Scientist: The target is adenylate kinase from Bifidobacterium longum.

Target sequence: MRLLIMGPQGVGKGTQAALLAEHFNIPTISTGDIFRYNIKNKTELGLEAMSYTDKGELVPDSLTNKIVKDRLAKEDCKNGWILDGYPRNAAQVTALDEMLADLDTPLDHVVALEAARDVLLERMKKRAAEQGRADDTPEAIAKRLETYEKETAPLLDIYEARGLLVVVNGVGDIDEISGRIISHLE

Starting minibinder sequence: MTYEEEKKELTERLKELLRKNGMEGRISEMEREVEEKLKRAPDPNDLEELEEAFDLVYADLQFGDDFSDQ

Modelled complex:
């Protein structure tokens, strides 16, 4: 089972990814985790990534695509994976198509978790208070939700047109949400 | 260059990167996360630990839904 997981901040995406990973016996993979691993272990790809920080530049898509492909090619990914945080734009969707074709590992589904905006704002406000994140103002949180919606809608449309998109209501008990996701995938 | 001068230079470099990419709203988050990583460093006065902390925060900010999805 090879999945993308998508959802706005506060929807419980990480919790649901962990439950799906346990159910299917597959790893969860985030782009952040891939980069942290390569940087800490000073891999060739990690050293290349750090060269961009030295220049004061963002990591280019060409390097991001290489790091993702290298990770998906690992032995622990041979039976599947759940990918979070990639793709983030249409060019990366194309790059993912190419790398999955090269690996002969077709994508099975794209799981999009949804929740009402006010539910998301309340969850993120509560989390910010519990974690002492005073810089997570309601305005900053609202802007992040707007950015997610603007950047994600085109990607969801692409995967819906391919018949891969599964939209799930992310409101409810953790086990109820997990059951909804699994029922669409099996 | 002293540890404090290097830290200031790396901070300003990362602030400028965030501003160029419309992420100035995350500057306070960047500064907080750097301090947290430095508190956990085996030798917080080591320049290599300082540079690694900034590199890891840079990666988290660019790809970093990880701060808030737990």
């Amino acid at each position: 089972m090879r999945l993308l997981i998508m959802g706005p901040q506060g929807v419980g995406k990480g919790t649901q990814a962990a439950l799906l990973a346990e159910h299917f016996n597959i790893p969860t993979i985030s782009t952040g985790d891939i980069f942290r691993y390569n940087i800490k272990n000073k891999t060739e790809l990690g050293l290349e990534a750090m060269s961009y920080t030295d220049k004061g530049e963002l990591v280019p898509d060409s390097l991001t695509n290489k790091i993702v492909k290298d990770r998906l090619a690992k032995e622990d990914c041979k039976n599947g994976w759940i990918l979070d945080g990639y793709p983030r734009n249409a060019a990366q969707v194309t790059a993912l198509d190419e790398m999955l074709a090269d690996l002969d590992t077709p994508l099975d589904h794209v799981v999009a978790l949804e929740a009402a905006r006010d539910v998301l704002l309340e969850r993120m406000k509560k989390r910010a208070a519990e974690q002492g994140r005073a810089d997570d103002t309601p305005e900053a949180i609202a802007k992040r939700l707007e950015t997610y919606e603007k950047e994600t809608a085109p990607l969801l449309d692409i995967y819906e047109a391919r018949g891969l998109l599964v939209v799930v209501n992310g409101v409810g008990d953790i086990d109820e949400i997990s059951g909804r996701i699994i029922s669409h995938l099996e | 260059m002293t540890y404090e001068e290097e830290k200031k230079e790396l901070t300003e470099r990362l602030k400028e990167l965030l501003r160029k990419n419309g992420m100035e709203g995350r500057i306070s988050e960047m500064e907080r996360e750097v301090e947290e990583k430095l508190k956990r460093a085996p030798d917080p006065n080591d320049l290599e630990e300082l540079e690694e902390a900034f590199d890891l925060v840079y990666a988290d900010l660019q790809f970093g839904d990880d701060f808030s999805d737990q």

Colleague: All structures and outcomes here are computed predictions, not measurements.

Scientist: The first trial changes the binder's leucine 56 to isoleucine and aspartate 66 to serine. What happens?

Colleague: Leu56 rests against the target's Arg36, Ile39 and Lys40; Asp66 has no steady partner. The variant scores level with the start, which remains the incumbent. The pose shifts and Ile56 loses Ile39, though a similar hydrocarbon chain apparently suffices.

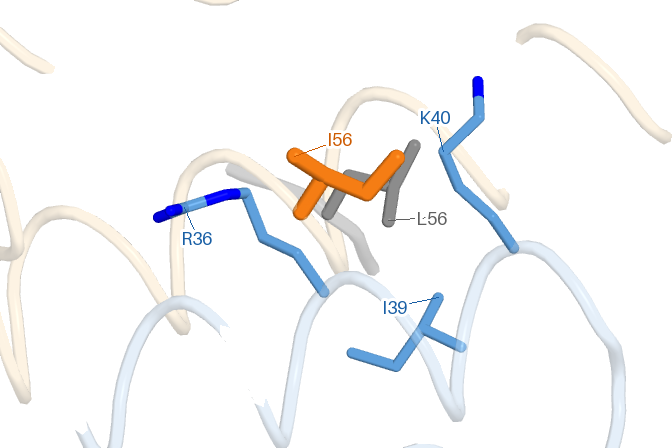
Leucine 56 to isoleucine (old side chain gray, new orange), with target Arg36, Ile39 and Lys40 in blue. These views use one predicted model apiece and draw its polar contacts as dashes; the discussion ignores those that don't recur across predictions.

Scientist: What about glutamate 29 to lysine with aspartate 69 to leucine?

Colleague: Glu29 sits near the target's Asp135, while Asp69 grazes its Gly10, Lys13 and Arg127. This roughly ties the incumbent. In a shifted pose, Lys29 approaches target Arg133, perhaps trading one repulsion for another.

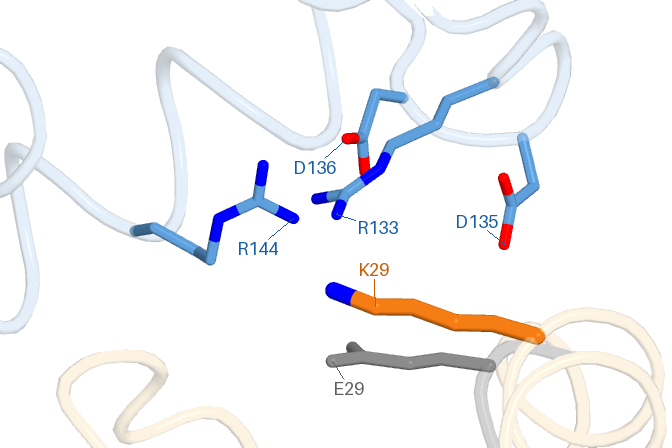
Glutamate 29 to lysine, with target Arg133 and Asp135.

Scientist: And aspartate 55 to glutamine with leucine 56 to glutamate?

Colleague: Asp55 touches target Met50 and hydrogen-bonds to Thr53, close to negative Asp54; Leu56 packs as before. Again the result is level. Gln55 bonds to Thr53 and Asp54, possibly offsetting the packing Glu56 gives up.

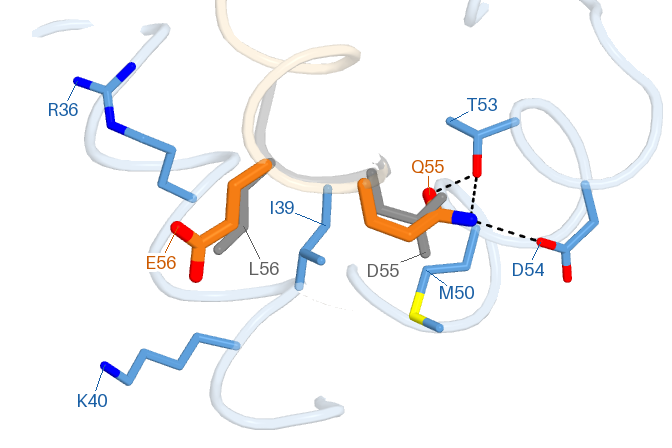
Aspartate 55 to glutamine and leucine 56 to glutamate, with target Lys40, Thr53 and Asp54.

Scientist: Serine 28 to asparagine and serine 68 to tyrosine?

Colleague: Ser28 touches target Asp135; Ser68 brushes target Arg127 and Arg133. The pair scores slightly above the incumbent and replaces it. Tyr68 lies against the target's Met124, Ala128 and Arg144 and bonds to Arg127 and Asp136. That added contact may help, though neither replacement is tested alone.

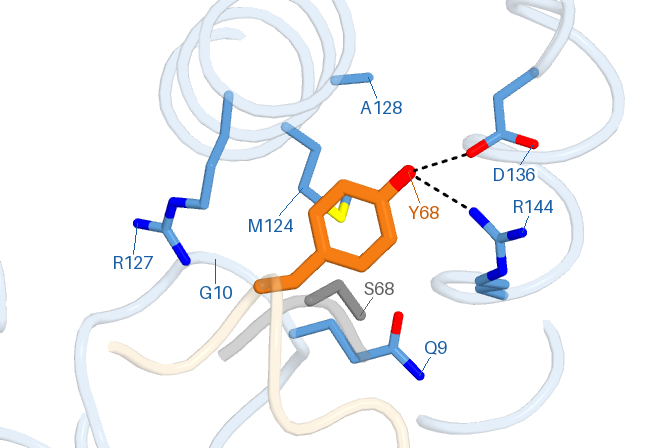
Serine 68 to tyrosine, with target Met124, Ala128, Asp136 and Arg144.

Scientist: How do phenylalanine 63 to tyrosine and tyrosine 68 to aspartate fare?

Colleague: Phe63 nestles against target Phe35 and Val59, and Tyr68 holds the contacts just described. The variant scores below the incumbent. Tyr63 bonds to target Thr64 and Asp68 pairs with target Arg133, but burying a hydroxyl or losing a ring may cost more.

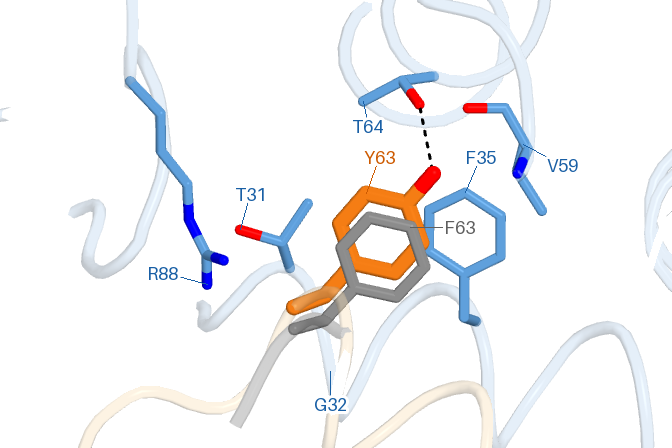
Phenylalanine 63 to tyrosine, with target Phe35, Val59 and Thr64.

Scientist: Asparagine 21 to arginine, tyrosine 58 to leucine and aspartate 65 to glycine?

Colleague: Asn21 touches target Leu58. Binder Tyr58 covers target Thr53, Leu58 and Val59, bonding to the backbone there; Asp65 makes little contact. This scores below the incumbent, with no reliable pose to explain why.

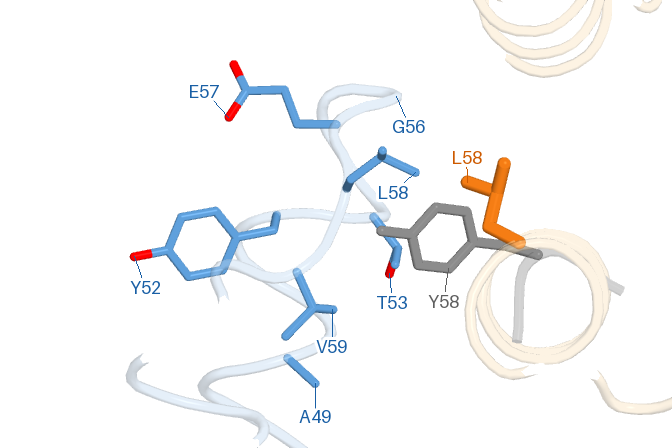
Tyrosine 58 to leucine, with target Thr53, Glu57, Leu58 and Val59.

Scientist: What of arginine 26 to leucine with glutamate 33 to alanine?

Colleague: Arg26 lies near the target's like-charged Arg144, and Glu33 forms a salt bridge with its Arg133. The pair scores below the incumbent. Losing that bridge could matter, but the binder's placement is too uncertain to tell.

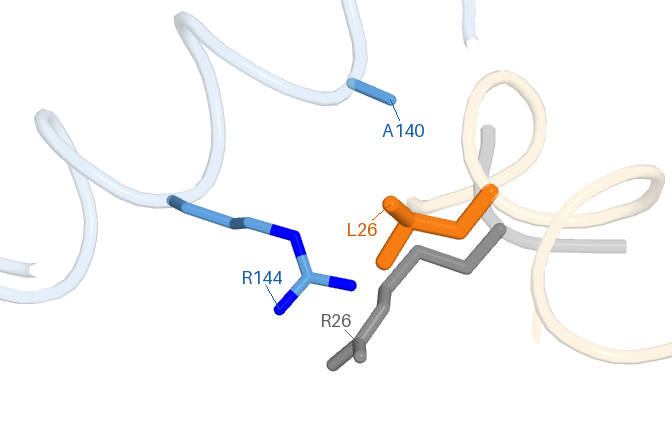
Arginine 26 to leucine, with target Ala140 and Arg144.

Scientist: And tyrosine 58 to histidine alone?

Colleague: Tyr58 spans target Thr53, Leu58 and Val59, bonding to the backbone of Glu57 and Val59. Histidine scores above it and is carried forward. His58 keeps the Thr53 contact and Glu57 bond, while binder Arg13 settles against target Lys55 and Gly56. A smaller ring that still hydrogen-bonds probably fits this loop better.

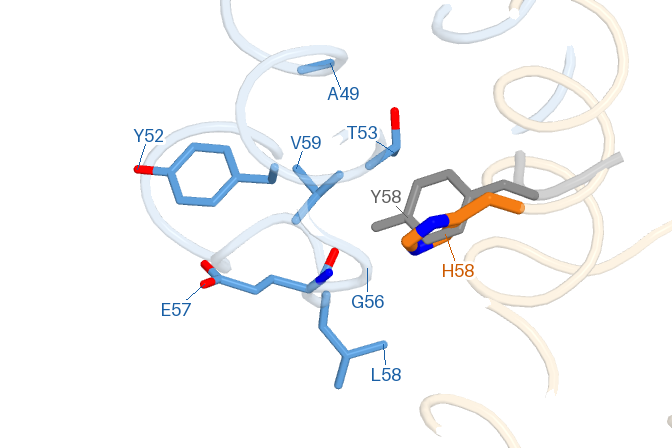
Tyrosine 58 to histidine, with target Thr53 and Glu57.

Scientist: Arginine 13 to tyrosine with aspartate 65 to glutamine?

Colleague: Besides that packing, Arg13 bonds to target Asp54's backbone; Asp65 now pairs with target Arg144. This trial scores far below the incumbent. Tyr13 only skims target Gly56, and Gln65 bonds to target Arg36 instead. Either set of lost contacts could be responsible.

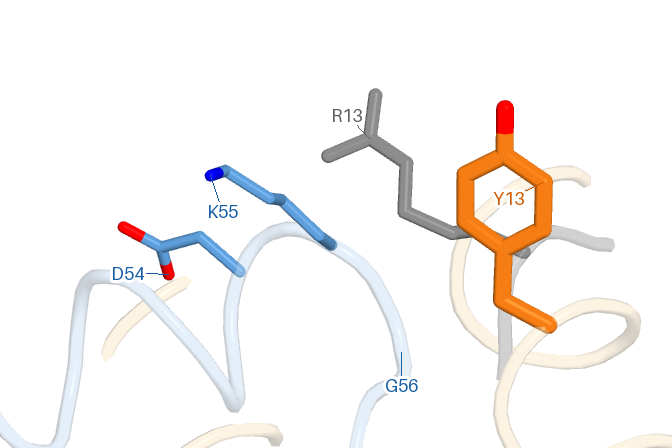
Arginine 13 to tyrosine, with target Asp54, Lys55 and Gly56.

Scientist: How about asparagine 21 to leucine and phenylalanine 67 to tyrosine?

Colleague: Asn21 meets target Leu58; Phe67 lies along target Arg127, Ala128, Gln131 and Arg133. They score even with the incumbent, which stays. Tyr67 adds a bond to target Asp136, but both replacements largely preserve the packing, which may explain the tie.

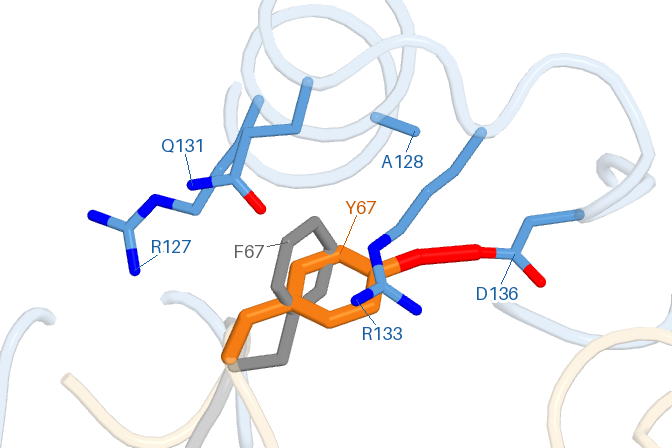
Phenylalanine 67 to tyrosine, with target Arg127, Arg133 and Asp136.

Scientist: Glycine 22 to glutamine and glutamine 62 to tryptophan?

Colleague: Gly22 grazes target Lys143. Gln62 fits against target Leu58 and Val59, with hydrogen bonds to Val59 and Arg88. The variant falls far below the incumbent and yields no dependable pose. Either larger side chain might crowd the interface.

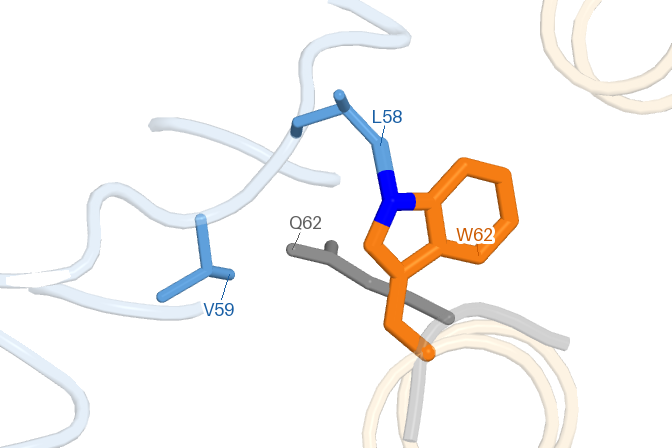
Glutamine 62 to tryptophan, with target Leu58 and Val59.

Scientist: Asparagine 21 to tyrosine with aspartate 69 to tryptophan?

Colleague: Asn21 still meets target Leu58, and Asp69 hovers by the target loop around Lys13. The result is level, so neither is kept. The pose shifts and both rings reach Leu58, while binder Arg13 loses packing, plausibly cancelling any gain.

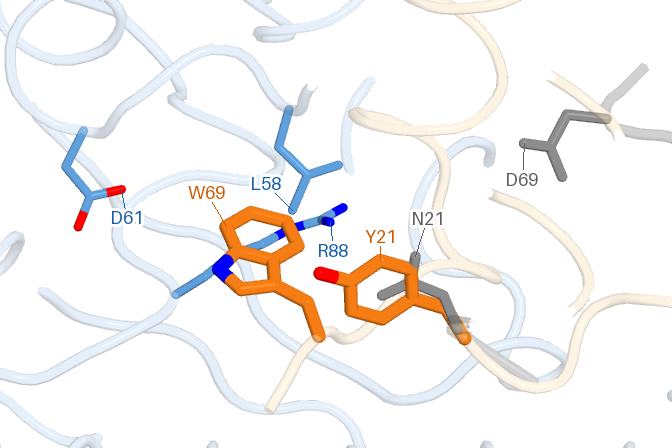
Asparagine 21 to tyrosine and aspartate 69 to tryptophan, with target Leu58 and the old binder overlaid on the new pose.

Scientist: What happens with arginine 13 to histidine and aspartate 55 to tryptophan?

Colleague: Arg13 runs along target Asp54 to Gly56; Asp55 contacts target Met50 and Thr53. Together the replacements score far below the incumbent. His13 touches Asp54 and Trp55 meets target Ile39 and Thr53, but the binder moves, perhaps through tryptophan's bulk or histidine's shorter reach.

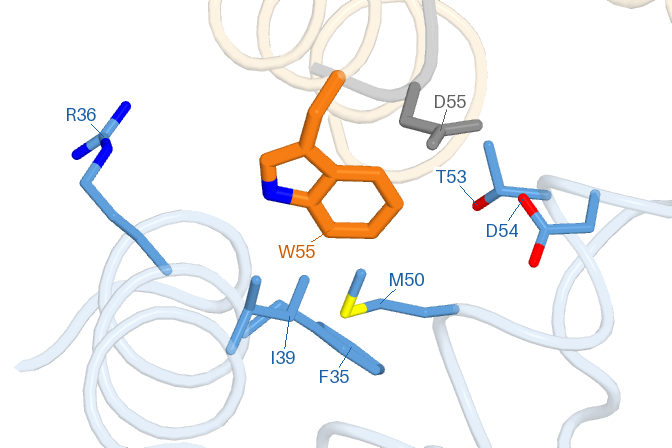
Aspartate 55 to tryptophan, with target Ile39, Met50 and Thr53.

Scientist: Glutamate 52 to valine and leucine 56 to tyrosine?

Colleague: Glu52 pairs with target Lys42, and Leu56 covers target Arg36, Ile39 and Lys40. This scores below the incumbent. Val52 finds no steady partner and Tyr56 loses Lys40; the missing salt bridge is one plausible cause.

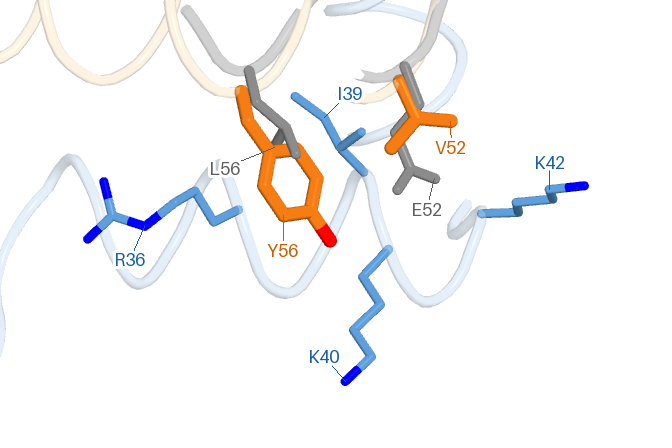
Glutamate 52 to valine and leucine 56 to tyrosine, with target Arg36, Ile39, Lys40 and Lys42.

Scientist: And glycine 25 to valine, arginine 26 to phenylalanine and aspartate 55 to alanine?

Colleague: Gly25 scarcely reaches target Ala140, while Arg26 and Asp55 face like charges, target Arg144 and Asp54. The trio scores above the incumbent and takes over. Val25 and Phe26 cover target Ala140 and Lys143, Phe26 also meets Arg144, and Ala55 tucks against target Ile39 and Met50. Exchanging repulsion for packing probably helps, though the contributions cannot be separated.

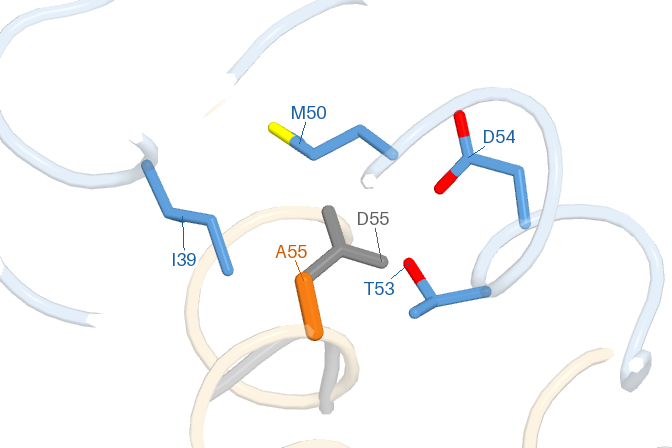
Aspartate 55 to alanine, with target Ile39, Met50 and Asp54.

Scientist: Phenylalanine 26 to valine with phenylalanine 67 to glutamine?

Colleague: Phe26 holds that patch, and Phe67 leans on target Arg133. The pair scores below the incumbent. Val26 retains only target Ala140 and Gln67 makes glancing contacts, suggesting that at least one ring's broad surface matters.

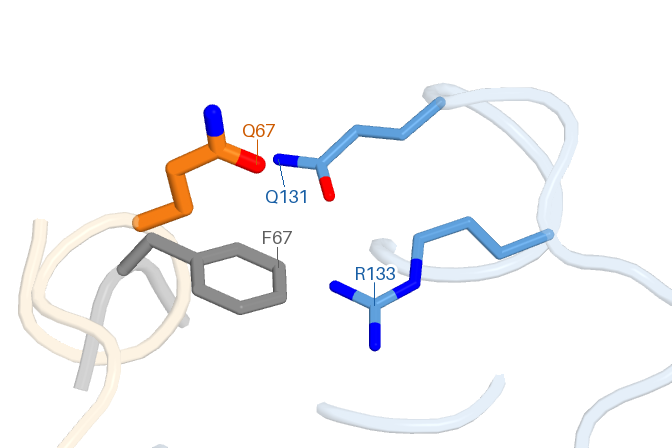
Phenylalanine 67 to glutamine, with target Gln131 and Arg133.

Scientist: Alanine 59 to isoleucine with aspartate 65 to glycine?

Colleague: Ala59 hardly reaches target Phe35 and Ile39. Asp65 now pairs with target Arg36 and bonds to the backbone of Gly32 and like-charged Asp33. This scores slightly above the incumbent and is kept. Ile59 presses against Gly32, Phe35 and Ile39, while Gly65 makes little contact. Fuller hydrophobic packing or reduced repulsion could explain it.

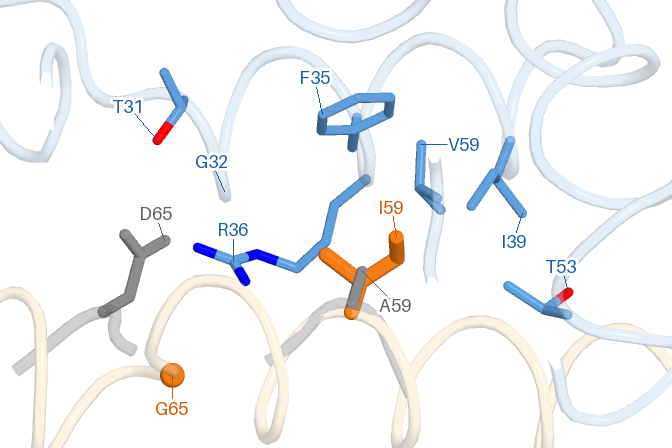
Alanine 59 to isoleucine and aspartate 65 to glycine, with target Gly32, Phe35, Arg36 and Ile39.

Scientist: Which design ranks highest overall?

Colleague: That last incumbent, which scores far above the start and has a confidently predicted interface.

Final sequence: MTYEEEKKELTERLKELLRKNGMEVFINEMEREVEEKLKRAPDPNDLEELEEAFALVHIDLQFGGDFYDQ

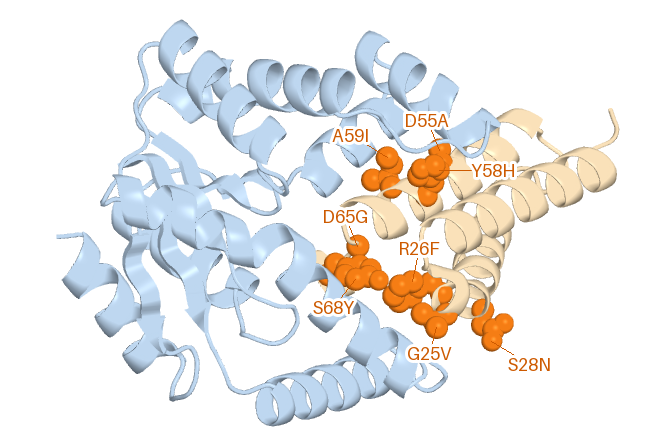
The final complex, with target pale blue, binder pale orange and side chains that differ from the start as orange spheres.

Scientist: So what does this target want from a binder?

Colleague: The predictions favor a helix presenting hydrophobic side chains to the target's Phe35, Ile39, Met50 and Val59: binder Ala55, Leu56, Ile59 and Phe63. Around them, binder His58, Gln62 and Arg13 hydrogen-bond to the target's backbone, while Glu52 and Asp60 pair with its Lys42 and Arg36. Across the site, binder Val25 and aromatic rings at 26, 67 and 68 cover target Arg133, Ala140, Lys143 and Arg144.

They disfavor tryptophan at binder positions 55 or 62, replacing Arg13, removing those rings, or losing the acids at 33 and 52. Extra bulk at 21 and 69 brings no evident gain. Only His58 is tested alone, so the other preferences are inferred from contacts and combined replacements.